Side-chain swaps in a nanobody against a Bacillus minor capsid protein

Target, the minor capsid protein (possibly a single domain of it): MAGFNVNINLSGVLNATSAALDHAQIAIDQQVLKDSNFYAPQDTGELKRSGIRASHPGSGKVIWDTKYASKVWNARRVSLDRNPNAKARWAEVAAAEHKGDWITVGQNAVNAYLRR

Starting binder, a nanobody: QVQLVESGGGLVQPGRSLRLSCAASGYILSTFDTAWYRQAPGKQRELVASIDSFGNTDYADSVKGRFTISRDNGKNTVYLQMNSLKPEDTAVYYCNVLYGNYWGQGTQVTVSS

This is the structural model for those sequences.
């Protein structure tokens, strides 16, 4: 499938058992997708929707599967008409801004799993 | 296996209130974004309200001030309190765990004199 994906590596960041990490991976993938889509270039909204459609929380990947995703990822400029927050390489922008939140989400998911 | 069960729907008169519940099994709702959607006959599903894993909420303009989404982590349940109901709120209401594409079966809300 044409598209673009970002891999998420929890190794060394969370102190947890394998089962708790599997649960946390689902929550982290969801949060990464949400925060990345905040910066995703928008025309019709298809890029953002492809992220939701193609990504499977728990897989350790966030995937945008439009035919043009790679081109927009690498563009020097992106349109701000529909999303004033839009950036090329939008998941990297999201990581720079939200990595602390992602760690928190993962730890909270571990704690919730252990309390269940 | 994830299951979401909506409940609390019914037939009510305009101006009255209902509280919808979304109970989950196999899923810890406090760790995910959860949303209520609604679908009226012949229309596409539309987002009504959402609550994220940090507790932040968001609402469609048509329901702001009337509807409140909340979560009870101890019961693993998300609620939608619907006040001042109008005939245009008539729809099947679905809860959904965003980005996981898991949907409940829906609960019918009918607002009619």

The site is largely helical. In the binder's CDR1, I28 rests against target H23 and A112, T31 hydrogen-bonds to target H23 and touches A109, and F32 lies across target H23, I26, A27 and Q30. Binder D33 hydrogen-bonds to target Q30 and, like D52 of CDR2, forms a salt bridge with target K34. Binder F54 (CDR2) meets target V105, and binder Y99 (CDR3) covers target Q30, L33, K34 and I52.

All structures here are computed, and every binding outcome is derived from those models rather than measured. Residues are numbered sequentially along each chain, not by an antibody scheme. Each candidate carries one swap in the binder and is compared with the reference, the best design up to that point.

Candidate 1. The predicted affinity of the V97N variant comes out behind that of the reference, the starting design. The CDR3 valine only grazes target Q30, and with the polar asparagine the binder cannot be placed reliably. So marginal a contact does not explain the loss.

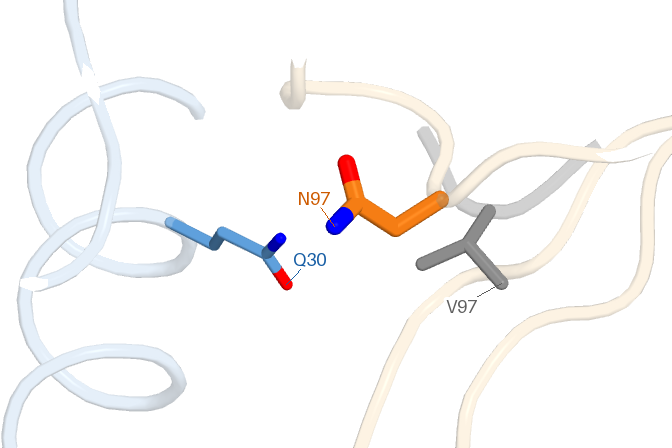
V97N near target Q30, with the old side chain in gray, the new one in orange and target residues in blue. The close-ups each come from a single predicted structure, whose polar contacts are dashed; the text follows the consensus of the predictions, so the two can differ.

Candidate 2. The CDR1 swap T31S is predicted to stabilize binding. Serine keeps threonine's hydrogen bond to target H23 and its contact with A109, while binder F54 gains a contact with target T104. Shedding a methyl group while retaining the hydroxyl may let the binder settle more comfortably. T31S is carried forward.

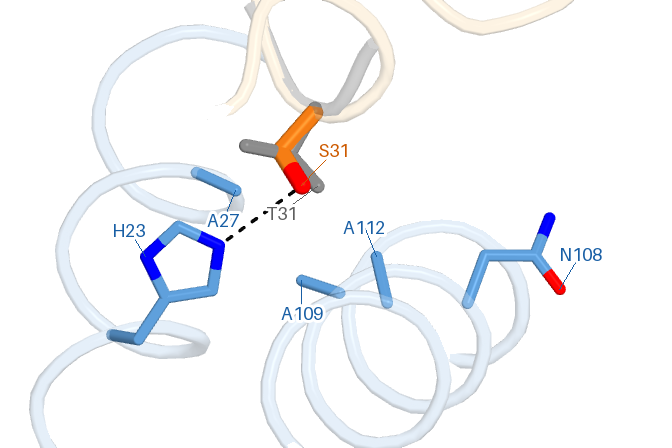
T31S with target H23, A27, N108, A109 and A112.

Candidate 3. With V97N, now on the T31S background, the modelled association seems to deteriorate sharply. The valine has no consistent contact with the target, yet the asparagine variant yields no dependable complex. Again, the contacts offer no explanation.

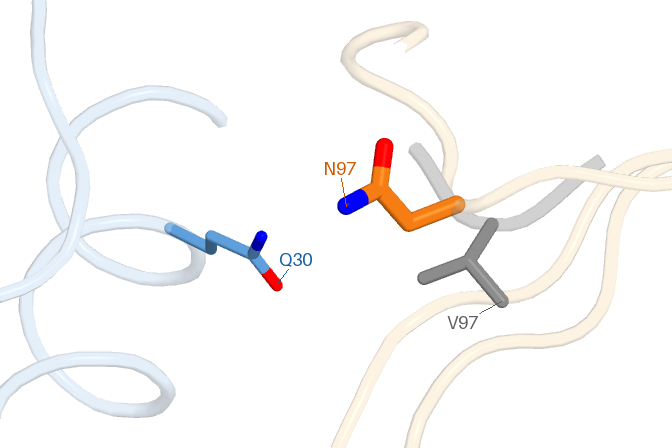
V97N beside target Q30.

Candidate 4. Set against the reference, the S30L variant falls far behind in predicted affinity. The CDR1 serine just brushes target A112, and leucine leaves the binding mode uncertain. A bulky, nonpolar side chain may be poorly suited to this edge of the interface.

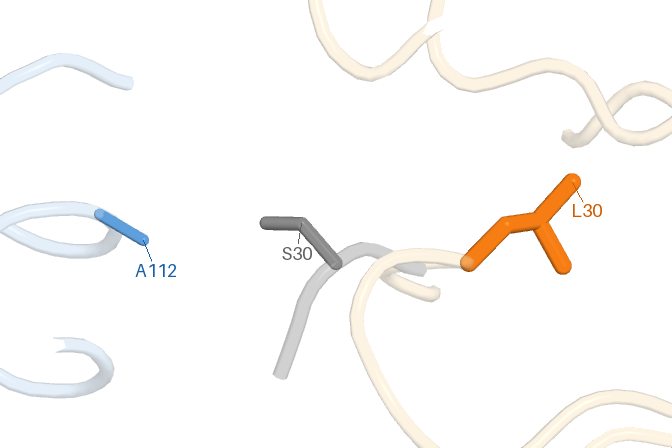
S30L, overlaid on the reference pose, near target A112.

Candidate 5. The swap I28Y is computed to be strongly destabilizing for binding. Binder I28 nestles against target H23, A112 and R116, whereas the tyrosine variant has no trustworthy placement. The long, rigid ring plausibly exceeds the space that isoleucine fills.

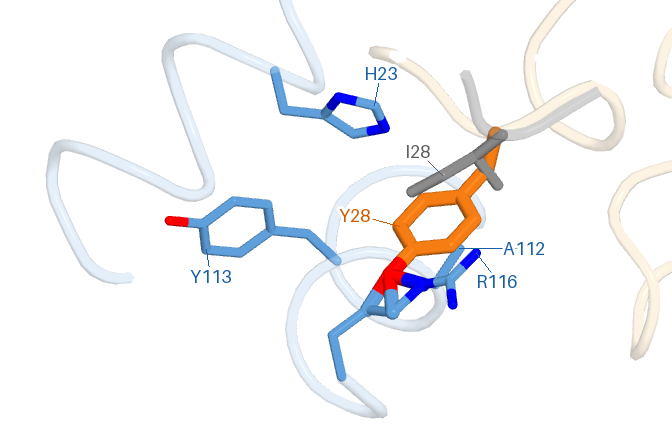
I28Y among target H23, A112, Y113 and R116.

Candidate 6. With I28N, the predicted association seems to weaken. Asparagine retains target A112 but gives up H23 and R116. Elsewhere, binder F32 loses target Q30, D52 loses its salt bridge to target K34, and F54 loses target T104. Binder Y27 now touches target I26, and binder D33 and L98 form backbone hydrogen bonds with target Q30, but these do not compensate. The spread of changes suggests that a nonpolar residue at 28 helps position the whole binder.

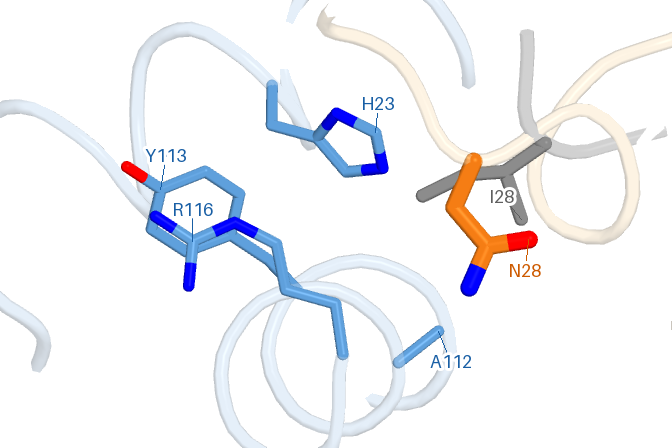
I28N with target H23, A112, Y113 and R116.

Candidate 7. The computed affinity of the S30E variant comes out ahead of the reference. Where serine scarcely reaches target A112, glutamate lies against it and forms a salt bridge with target R115. Leucine offered added length without charge, so the ion pair is the likely source of the gain. The reference now carries T31S and S30E.

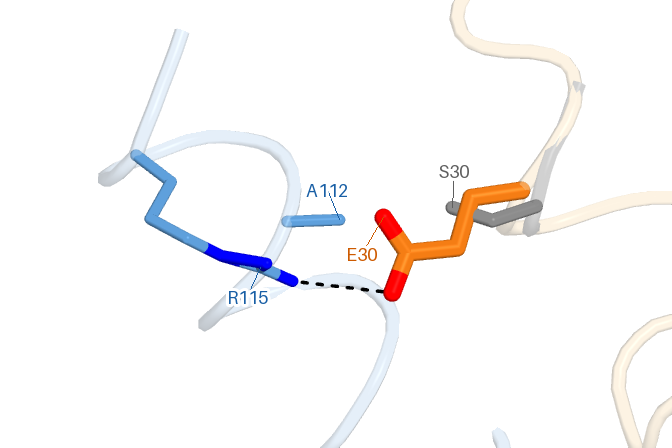
S30E with target A112 and R115.

Candidate 8. The CDR1 swap D33L is predicted to destabilize binding. Aspartate's salt bridge to target K34 disappears. Leucine instead rests on target Q30, Q31 and K34, and both it and binder L98 make backbone hydrogen bonds with target Q30. The broader contact apparently cannot repay the loss of a charge partner for the lysine.

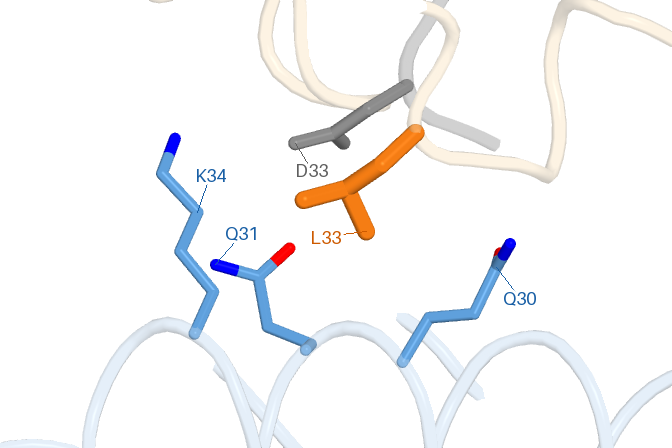
D33L facing target Q30, Q31 and K34.

Candidate 9. With D33T, the modelled association seems to deteriorate. Threonine touches target K34 and makes a backbone hydrogen bond with target Q30, and binder L98 also comes against that lysine, but aspartate's salt bridge is gone. A small polar side chain thus fails to replace it too, which points to the negative charge as the useful feature.

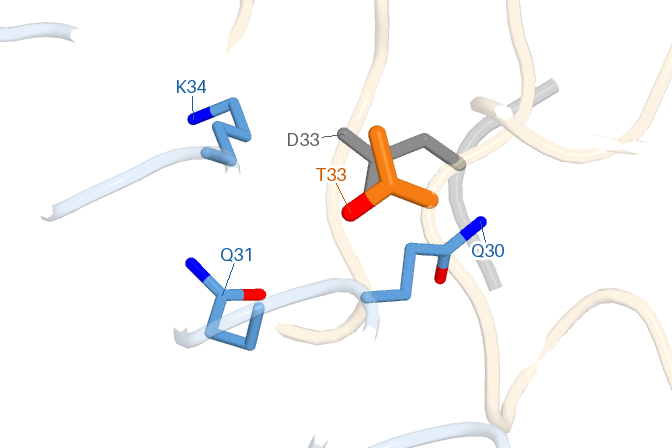
D33T facing target Q30, Q31 and K34.

Candidate 10. The S31G variant trails the reference by a wide margin in predicted affinity. Serine's hydrogen bond to target H23 and its contact with A109 give way to faint contacts with target A27 and V105. Glycine has no hydroxyl and may also loosen the loop, so the earlier gain from threonine to serine does not mean that smaller is always better.

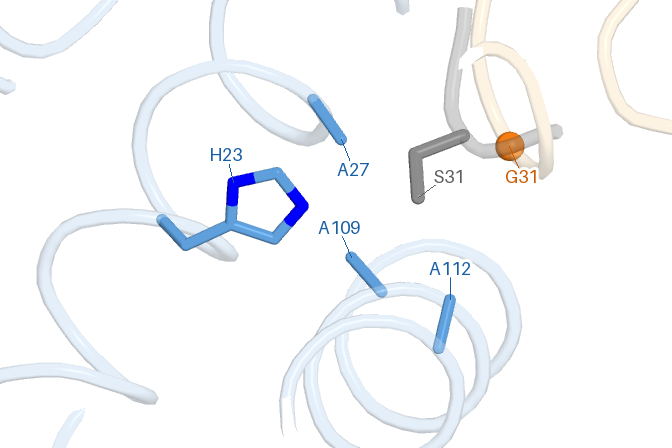
S31G with target H23, A27, A109 and A112.

Candidate 11. The CDR2 swap D52F is predicted to be highly destabilizing for binding. It removes a salt bridge to target K34, and no convincing complex emerges. The lost charge and the added aromatic bulk could each contribute, and this candidate cannot separate them.

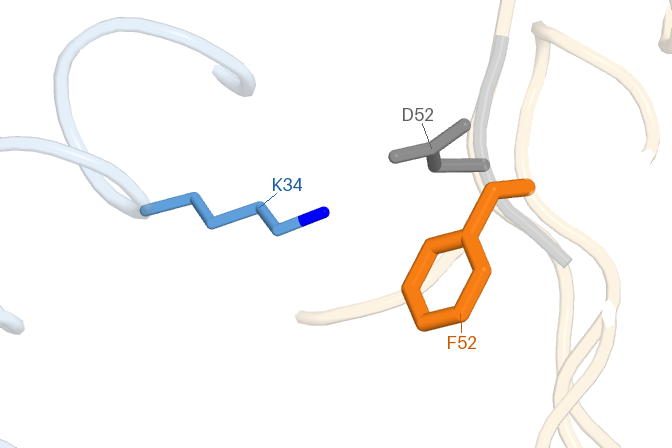
D52F near target K34.

Candidate 12. With D33K, the computed association seems to deteriorate greatly. The salt bridge from aspartate to target K34 is lost, and the binder's position becomes uncertain. Lysine facing lysine would be expected to repel, which fits a heavier penalty than the neutral leucine and threonine incur here.

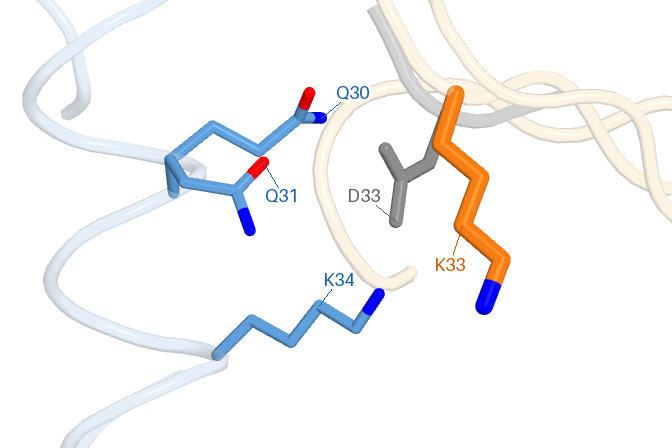
D33K with target Q30, Q31 and K34.

Candidate 13. The predicted affinity of the I28V variant comes out about even with the reference. Isoleucine by now touches target Y113 as well as H23, A112 and R116. The shorter valine loses Y113 but holds the rest, and binder F54 slips off target D101. A compact, branched, nonpolar side chain appears sufficient. Without a clear gain, the reference keeps I28.

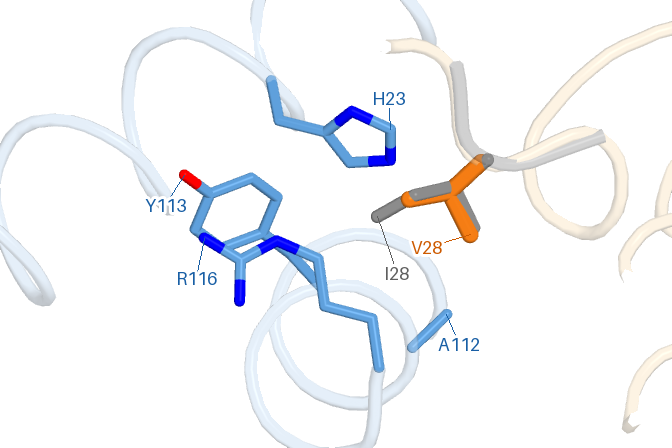
I28V among target H23, A112, Y113 and R116.

Candidate 14. The swap S31F is modelled as severely destabilizing for binding. Serine hydrogen-bonds to target H23 and sits against A109, while the phenylalanine variant has no well-defined binding mode. The ring cannot supply that hydrogen bond and is probably too large for a spot where serine outperforms even threonine.

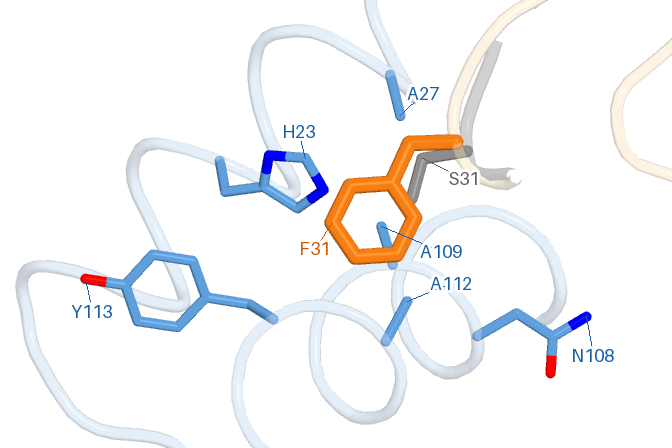
S31F, overlaid on the reference pose, with target H23, A27, N108, A109, A112 and Y113.

Candidate 15. With E30Y, the predicted association seems to worsen markedly. Glutamate lies on target A112 and pairs with R115, and replacing it with tyrosine leaves no reliable complex. Together with the leucine result, this suggests that binder position 30 rewards negative charge and tolerates uncharged bulk poorly.

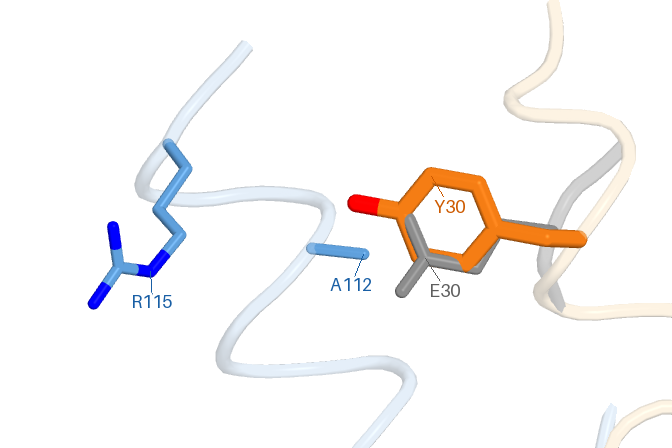
E30Y with target A112 and R115.

Candidate 16. The computed affinity of the F32T variant comes out far behind that of the reference. The CDR1 phenylalanine spans target H23, I26, A27 and Q30 along a helix, and with threonine the binder cannot be docked with confidence. A short, polar side chain presumably cannot cover the surface that the ring buries.

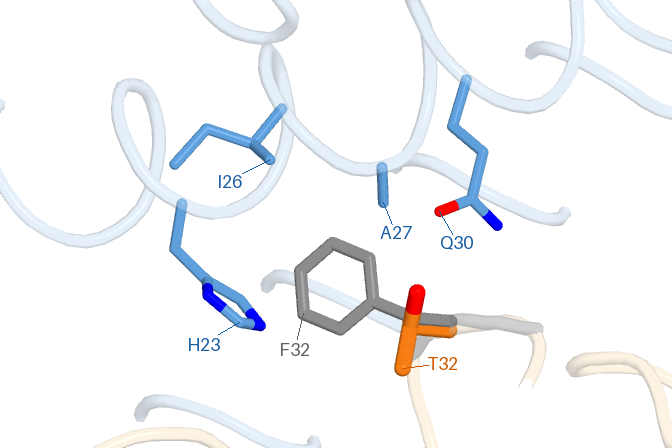
F32T, overlaid on the reference pose, with target H23, I26, A27 and Q30.

Candidate 17. The swap V97N, made on the background of T31S and S30E, is predicted to stabilize binding. Valine has no persistent target contact and asparagine only skims target Q30, so the contacts do not account for the gain. The same swap loses in candidates 1 and 3, and the latter differs from this one only in lacking S30E. The reversal may reflect dependence on background or variability in the predictions. V97N joins the reference.

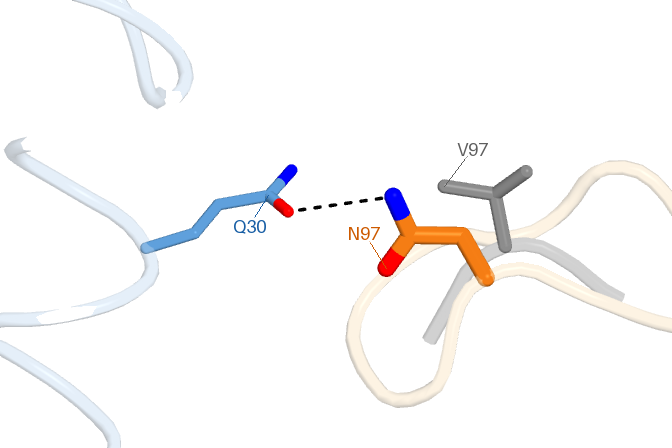
V97N alongside target Q30.

Candidate 18. With I28K, the modelled association seems to deteriorate steeply. Lysine preserves isoleucine's contacts with target H23, A112 and Y113 but loses R116. A positive charge close to target R115 and R116 is probably unfavorable, even though much of the packing survives.

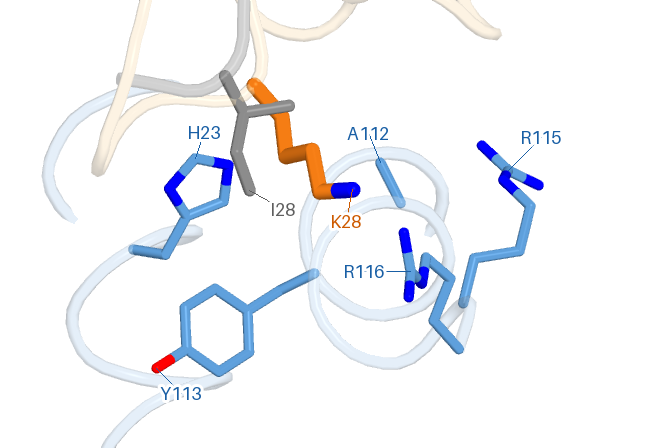
I28K with target H23, A112, Y113, R115 and R116.

Candidate 19. Compared with the reference, the Y99N variant comes out much lower in predicted affinity. The CDR3 tyrosine lies over target Q30, K34 and I52, and the asparagine variant cannot be positioned with any certainty. The small amide likely lacks the reach and flat surface needed to cover the isoleucine and the nonpolar stems of the glutamine and lysine.

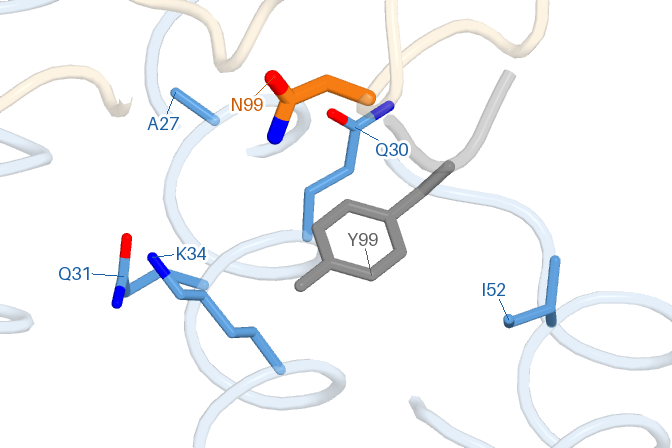
Y99N, overlaid on the reference pose, with target A27, Q30, Q31, K34 and I52.

The best design overall is candidate 17, which combines S30E, T31S and V97N. Its interface is modelled with confidence, and it is predicted to bind far better than the starting nanobody.

Final binder: QVQLVESGGGLVQPGRSLRLSCAASGYILESFDTAWYRQAPGKQRELVASIDSFGNTDYADSVKGRFTISRDNGKNTVYLQMNSLKPEDTAVYYCNNLYGNYWGQGTQVTVSS

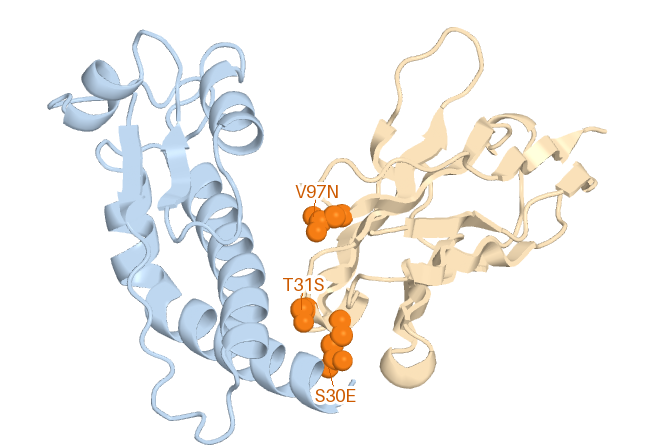
The whole final complex, with the target in pale blue, the binder in pale orange and the side chains that differ from the start as orange spheres.

For this target, the predictions favor a binder whose CDR1 carries much of the interface. Binder position 28 calls for a compact nonpolar residue, isoleucine or valine, against target H23, A112 and R116. Position 31 does best with serine, which is small yet able to hydrogen-bond to target H23. The rings of binder F32, over target H23, I26, A27 and Q30, and binder Y99, over target Q30, K34 and I52, are worth keeping, although each is tested against only one small polar replacement. Binder F54 contacts target D101, T104 and V105 but is never varied.

The predictions also favor acidic partners for the target's basic residues: binder E30 for R115, and binder D33 and D52 for K34. Asparagine at binder position 97 helps only in the final background and offers no general rule. They disfavor lysine at binder positions 28 and 33, large uncharged side chains at 30, 31 and 52, tyrosine or asparagine at 28, and glycine at 31. Trading the salt bridge at 33 for extra packing is also predicted to weaken binding.